# A nanobody against a Flavobacterium DUF3592 protein

The target, a DUF3592 domain-containing protein from an unclassified Flavobacterium: MINKLILKEAQILNFLYLMFILGSLYAVYRGTHRQDYLKQNCEFTIGRAFEYTGTGGNNGFVAYKYFVNGSIYKGDVRRNFEKASPLGKYYVLKYSKIKPEISEIYLNEEVTDSGKIVKAGFKYQKE

The starting binder, a 120-residue nanobody (VHH): QVKLQQSGGGLVQPGGSLRLSCAASESISKFLVMGWYRQAPGNQRELVATINVLGSTKYADSVKGRFTISRDNAKNTVYLQMNNLEPGDTAVYYCNLLRAYGTTSTVHYWGQGTQVTVSS

This is the structural model for those sequences.
Amino acid sequence: MINKLILKEAQILNFLYLMFILGSLYAVYRGTHRQDYLKQNCEFTIGRAFEYTGTGGNNGFVAYKYFVNGSIYKGDVRRNFEKASPLGKYYVLKYSKIKPEISEIYLNEEVTDSGKIVKAGFKYQKE
Amino acid sequence: QVKLQQSGGGLVQPGGSLRLSCAASESISKFLVMGWYRQAPGNQRELVATINVLGSTKYADSVKGRFTISRDNAKNTVYLQMNNLEPGDTAVYYCNLLRAYGTTSTVHYWGQGTQVTVSS
Repeated sequence: MINKLILKEAQILNFLYLMFILGSLYAVYRGTHRQDYLKQNCEFTIGRAFEYTGTGGNNGFVAYKYFVNGSIYKGDVRRNFEKASPLGKYYVLKYSKIKPEISEIYLNEEVTDSGKIVKAGFKYQKE
Repeated sequence: QVKLQQSGGGLVQPGGSLRLSCAASESISKFLVMGWYRQAPGNQRELVATINVLGSTKYADSVKGRFTISRDNAKNTVYLQMNNLEPGDTAVYYCNLLRAYGTTSTVHYWGQGTQVTVSS
């Protein structure tokens, strides 16, 4: 009876450990896969930061949007609480030409040229 | 491996002009930021000017209005036009290209350095 209980607990622990390993391997796979798309078949355009997002009360991410071939795409980036708000501003963005939903925005590289912003698909109007 | 070849430095009198060039062995359209840094003897390397892949520029306060960064994608070359040079501009100038492989993964490529000396 005690040996069956010990084996059941060991099987449960082994399953949880396996789930942790698989989750870790998937996270590494996703990270590598995303970088491959952004290394080889990528293009630069403009993204606009528009909203703070995230779970809990601190909204730890910045949502952004961009256009590829007339279609709108969205992404997010980790918020830097030490810097001024990026909301409403435009930045250099890199996206995968194969999977345009895979992108990176560069919040240190602001774009203010209205001609380029309009060419990227935004209705930019400066008062 | 990206190779950067710099040219255009030298000795010039105060008020003079020089144009630095930095030719890359790959298309410069692949790089997020291109720029120029300088280092005087005994000092840390400091930013002079940058231009990003979409053409936005930044300048150190000490060079604003006197220096102009530009690029020619067809020649894979980045330029620094330096006007109204002062003795304080004397330094070794380095071009730098930044390639981003992710928000946390960046690689800097440096040129060999070009001496600029401003002396009467």

The site spans the target's helices (Gln35, Leu38, Lys39, Lys116), strands (Phe44 to Ile46, Val92, Lys94, Glu104, Tyr106) and a loop (Asn108 to Asp113). Numbering is sequential along each chain and follows no antibody scheme.

All structures and outcomes here are predictions from a structural model, unverified by experiment. Each design is made from and compared with the reference, the best design so far, initially the starting nanobody.

## Contacts across the CDR loops

True or false: with Y101R in CDR3, the nanobody no longer binds as well as the reference.

Result: False; predicted binding is about the same, and the substitution is not kept. Tyr101 rests against target Lys39, whereas arginine finds no stable partner. Hydrogen bonds from binder Ser56 and Ala100 to target Glu110 and Lys94 also disappear. The contacts do not explain why these losses cost so little.

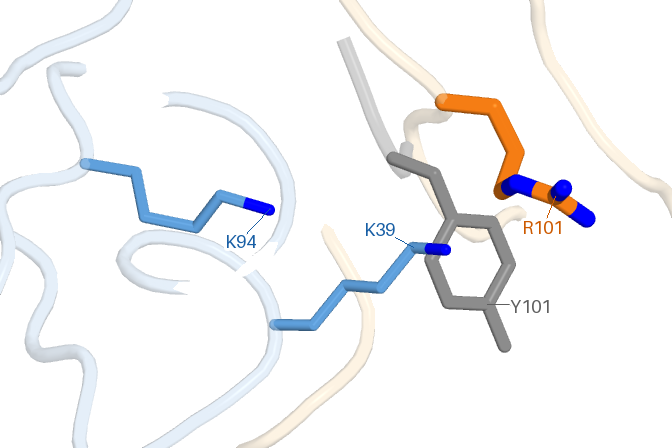
Y101R beside target Lys39 and Lys94, with the old side chain gray, the new one orange and target residues blue. Throughout, dashed lines are the polar contacts of just the one model drawn; the description keeps to bonds found in a majority of the models.

How does L32T/V33Y/K58Y, spanning CDR1 and CDR2, affect recognition of the target?

Result: Predicted recognition suffers greatly, and the reference stands. Binder Leu32 normally touches target Val92, Tyr106 and Glu109. Binder Val33 also meets Glu109, while binder Lys58 forms a salt bridge with it and hydrogen-bonds to the target's Asn108 backbone. The variant cannot be placed reliably. Lost packing and charge pairing are plausible causes, but no single substitution can be blamed.

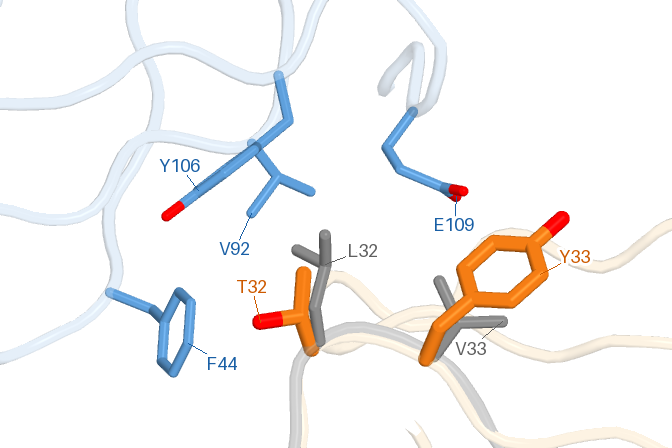
L32T/V33Y laid onto the reference pose, near target Phe44, Val92, Tyr106 and Glu109.

What is the net effect on binding of V53M in CDR2?

Result: A large predicted loss, so valine stays. Val53 sits against target Phe44, and methionine leaves the binding pose uncertain. Both are hydrophobic, suggesting that the longer side chain does not fit here.

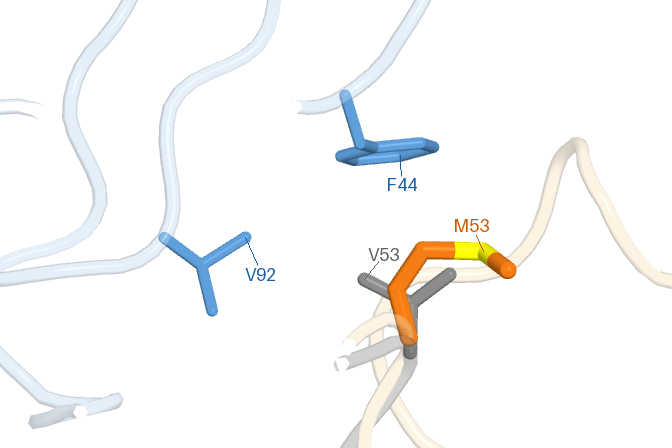
V53M beside target Phe44 and Val92.

Claim: the CDR3 variant G102S and the reference bind about equally. True or false?

Result: True, as modelled, and glycine stays. Gly102 only grazes target Glu104, and serine grazes both it and target Gln35. The added hydroxyl apparently finds little to do.

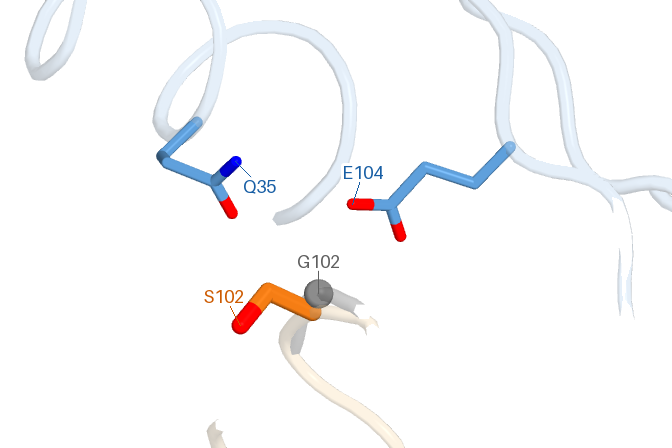
G102S near target Gln35 and Glu104.

Does S105N, also in CDR3, improve affinity?

Result: No, predicted affinity is steady, and the reference is unchanged. Either polar side chain merely brushes target Gln35. Binder Ser56 loses its hydrogen bond to the target's Glu110 backbone, at no evident cost.

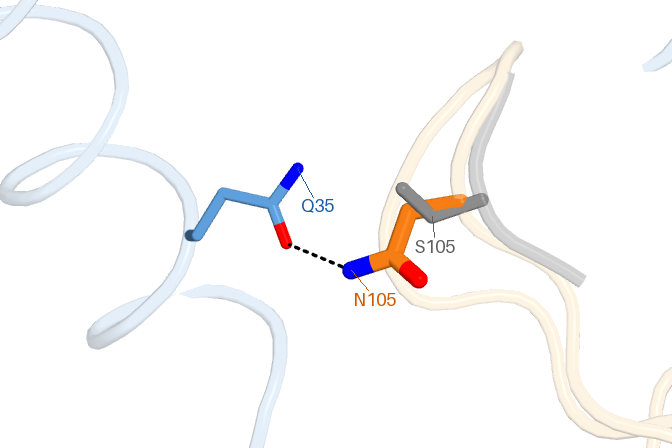
S105N near target Gln35.

## CDR2 and the flanks of CDR3

Would L54F in CDR2 be a gain or a loss for binding?

Result: A predicted gain, and this design becomes the reference. Leu54 contacts target Ile46 and Val92 and makes a backbone hydrogen bond to target Lys116. Phenylalanine keeps all this and also lies against target Phe44, Thr45, Val111 and Lys116, so its broad ring probably fills this largely hydrophobic patch better. Nearby, binder Leu32 gains contact with target Phe44, and binder Val53 with target Val92.

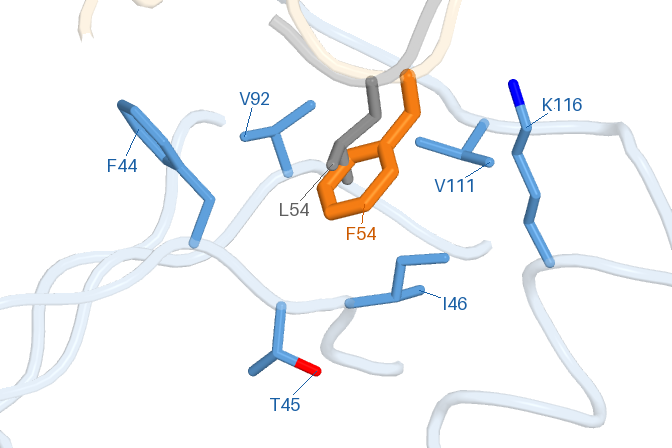
L54F among target Phe44, Thr45, Ile46, Val92, Val111 and Lys116.

True or false: with T106S/V107E/H108D in CDR3, the nanobody binds less well than the reference.

Result: True; it is predicted to bind far less well and is set aside. None of the original residues holds a stable target contact, yet the variant has no dependable pose. The added negative charge or an altered loop shape might be responsible, but the contacts offer no explanation.

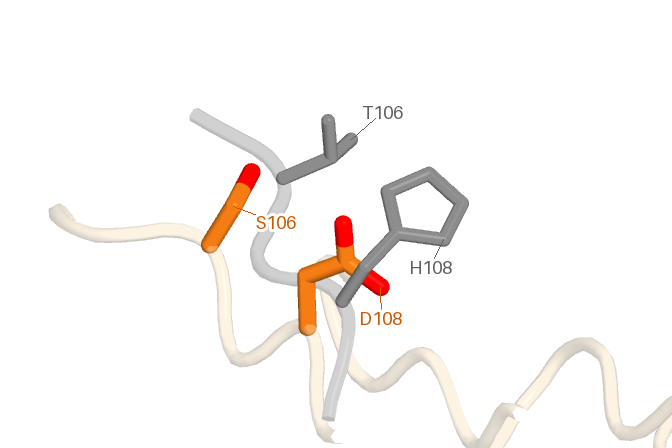
T106S/H108D laid onto the reference pose, with no target residue close enough to draw.

What happens to recognition with N52S/R99G/V107E?

Result: Predicted recognition suffers badly, and the reference stands. In CDR2, Asn52 hydrogen-bonds to target Glu109 and the Glu110 backbone, whereas the shorter serine scarcely reaches Glu109. Binder positions 99 and 107 lack lasting target contacts before and after. The missing bonds are a likely cause, although glycine could also loosen CDR3.

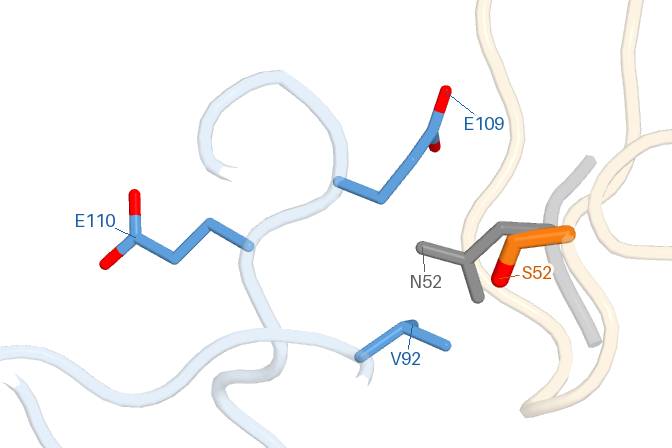
N52S beside target Val92, Glu109 and Glu110.

What is the net effect of altering the reference by F54T?

Result: A large loss in computed binding, so Phe54 stays. Threonine keeps the backbone hydrogen bond to target Lys116 but none of the ring's packing, and seems too small and polar for this patch. Binder Ser56 also loses its bond to target Glu110, and binder Lys58 its salt bridge with target Glu109.

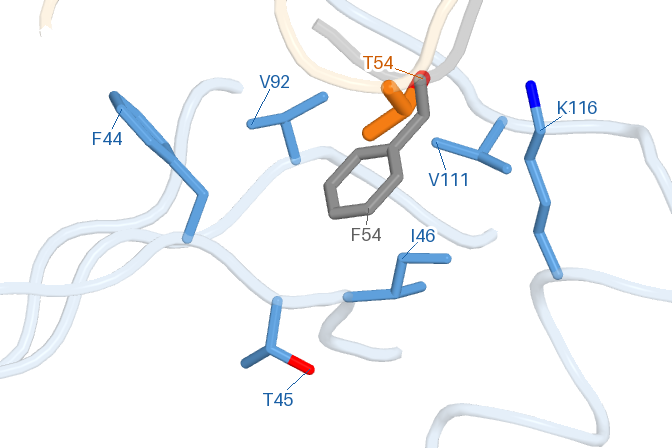
F54T among target Phe44, Thr45, Ile46, Val92, Val111 and Lys116.

Claim: the CDR2 variant S56N and the reference bind about equally. True or false?

Result: False; the variant is predicted to bind better and becomes the reference. Ser56 hydrogen-bonds to the target's Glu110 backbone. Asparagine instead lies along target Glu110 and Val111 and bonds to both the backbone and side chain of Thr112. Its amide can donate and accept hydrogen bonds at a longer reach, which appears to suit this target loop.

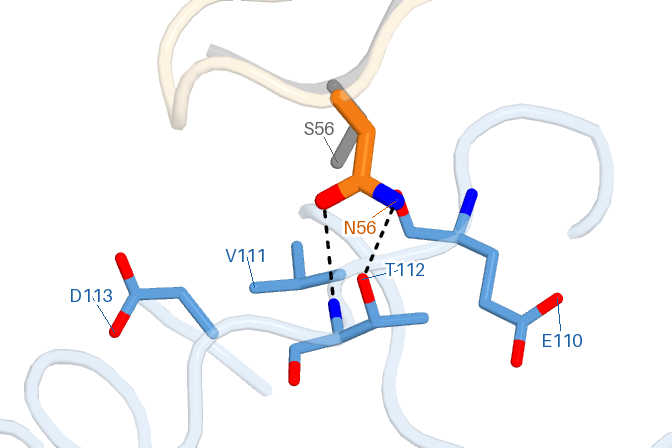
S56N beside target Glu110, Val111, Thr112 and Asp113.

Does N56Q improve affinity for the target?

Result: No, predicted affinity drops sharply, and Asn56 stays. Glutamine retains the bonds to target Thr112 and contact with Val111, but no longer rests on Glu110. Binder Asn52 also loses its bond to that glutamate's backbone. The extra methylene may displace CDR2, though these modest changes do not fully explain so large a drop.

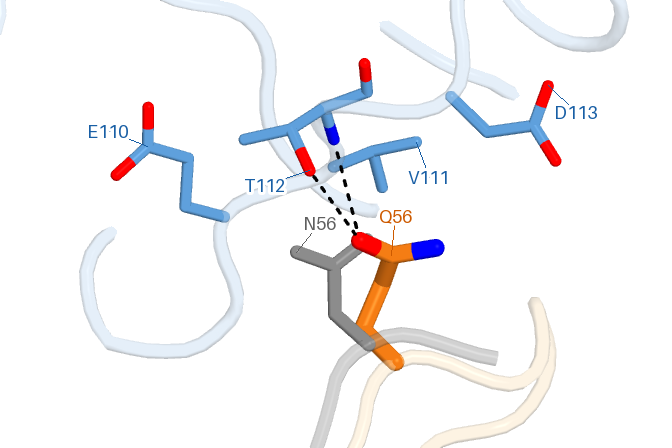
N56Q beside target Glu110, Val111, Thr112 and Asp113.

Would V107E alone be a gain or a loss?

Result: Neither, by prediction, and valine stays. Neither side chain engages the target steadily from this CDR3 position. This suggests that V107E does not by itself account for the losses in the earlier designs containing it.

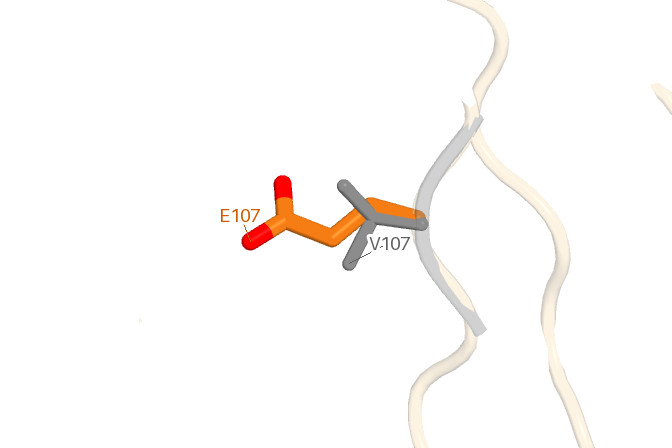
V107E, with no target residue close enough to draw.

## The Lys39 helix and neighbouring strands

True or false: with R99F/Y101W/T103S in CDR3, the nanobody no longer binds as well as the reference.

Result: False; predicted binding improves, and all three substitutions are carried forward. Arg99 has no stable partner, but Phe99 leans on target Lys39. Trp101 keeps tyrosine's contact with that lysine and extends to target Gln35 and Leu38. Binder position 103 only skims target Glu104 before and after, while binder Ser105 gains a hydrogen bond to target Gln35. The rings plausibly cover the nonpolar parts of the helix's side chains, but no substitution can be credited alone.

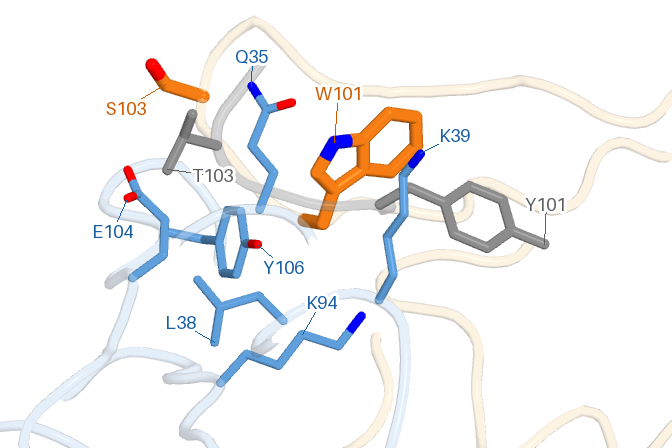
Y101W/T103S near target Gln35, Leu38, Lys39, Lys94, Glu104 and Tyr106.

How does F54L/W101I/S103G affect recognition?

Result: Modelled recognition suffers greatly, and the reference stands. Leu54 gives up packing against target Phe44, Thr45 and Lys116, and Ile101 touches only target Lys39. Gly103 gains a backbone hydrogen bond to target Glu104, but binder Leu32, Asn52 and Asn56 all lose interactions. Removing both aromatic side chains probably outweighs the new bond.

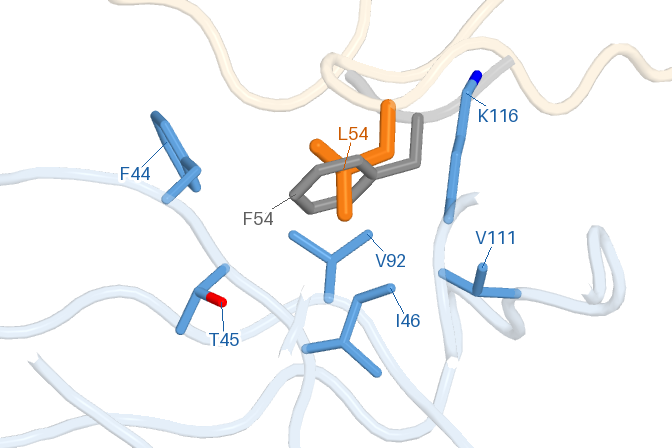
F54L, one of this design's substitutions, among target Phe44, Thr45, Ile46, Val92, Val111 and Lys116.

What is the net effect of F31R/L32Y/S105N, in CDR1 and CDR3?

Result: A large predicted loss, and nothing is kept. In the reference, binder Phe31 grazes target Phe44, binder Leu32 nestles among target Phe44, Val92, Tyr106 and Glu109, and binder Ser105 bonds to target Gln35. The variant cannot be positioned with confidence. Tyrosine may crowd the leucine's space, but the three effects cannot be separated.

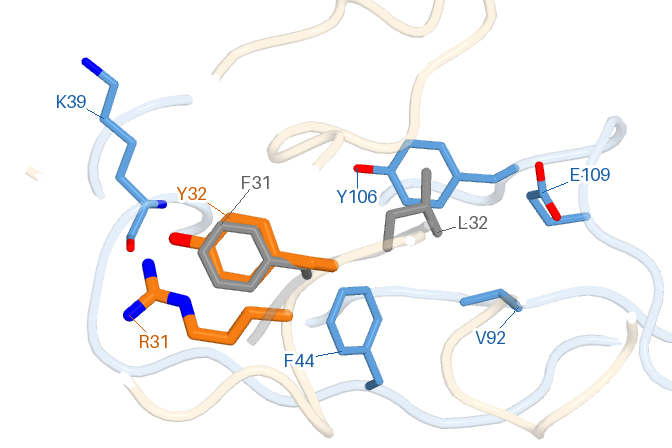
F31R/L32Y laid onto the reference pose, near target Lys39, Phe44, Val92, Tyr106 and Glu109.

Claim: with F54L alone, the variant and the reference bind about equally. True or false?

Result: False; the variant is expected to bind worse, so Phe54 stays. Leucine keeps the backbone bond to target Lys116, but its packing shrinks to target Ile46 and Val92, and binder Val33, Asn52 and Val53 lose interactions too. The loss is milder than with F54L/W101I/S103G, suggesting that the CDR3 pair there adds a cost.

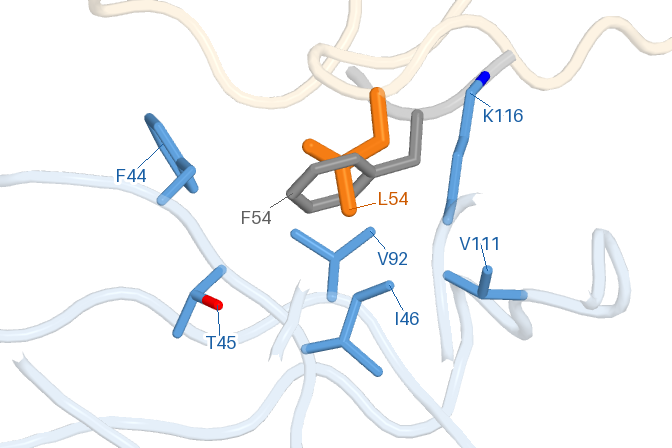
F54L alone among target Phe44, Thr45, Ile46, Val92, Val111 and Lys116.

## The whole interface

The best design carries L54F/S56N/R99F/Y101W/T103S. It has a confidently modelled interface and is predicted to bind far better than the start.

Its sequence: QVKLQQSGGGLVQPGGSLRLSCAASESISKFLVMGWYRQAPGNQRELVATINVFGNTKYADSVKGRFTISRDNAKNTVYLQMNNLEPGDTAVYYCNLLFAWGSTSTVHYWGQGTQVTVSS

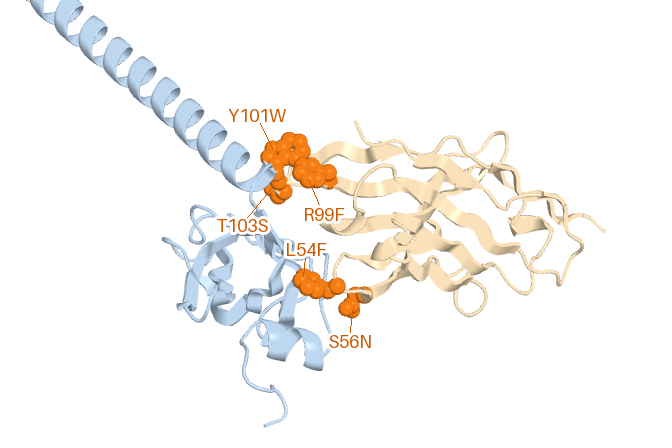
The final complex, with the target pale blue, the binder pale orange and side chains that differ from the start as orange spheres.

The predictions favor a hydrophobic centre on target Phe44, Ile46 and Val92, covered by an aromatic ring at binder position 54 with aliphatic Leu32 and Val53 alongside. Along the target's Asn108 to Thr112 loop, they favor polar partners of suitable length: asparagines at binder positions 52 and 56, and Lys58 opposite target Glu109. On the Lys39 helix they favor binder Phe99 and Trp101, supported only as a set with Ser103.

They disfavor leucine or threonine at binder position 54, and lengthening Val53 to methionine or Asn56 to glutamine. Combined substitutions involving binder Leu32, Asn52 or Lys58 also fare poorly, as does T106S/V107E/H108D, so even residues without steady target contacts call for care.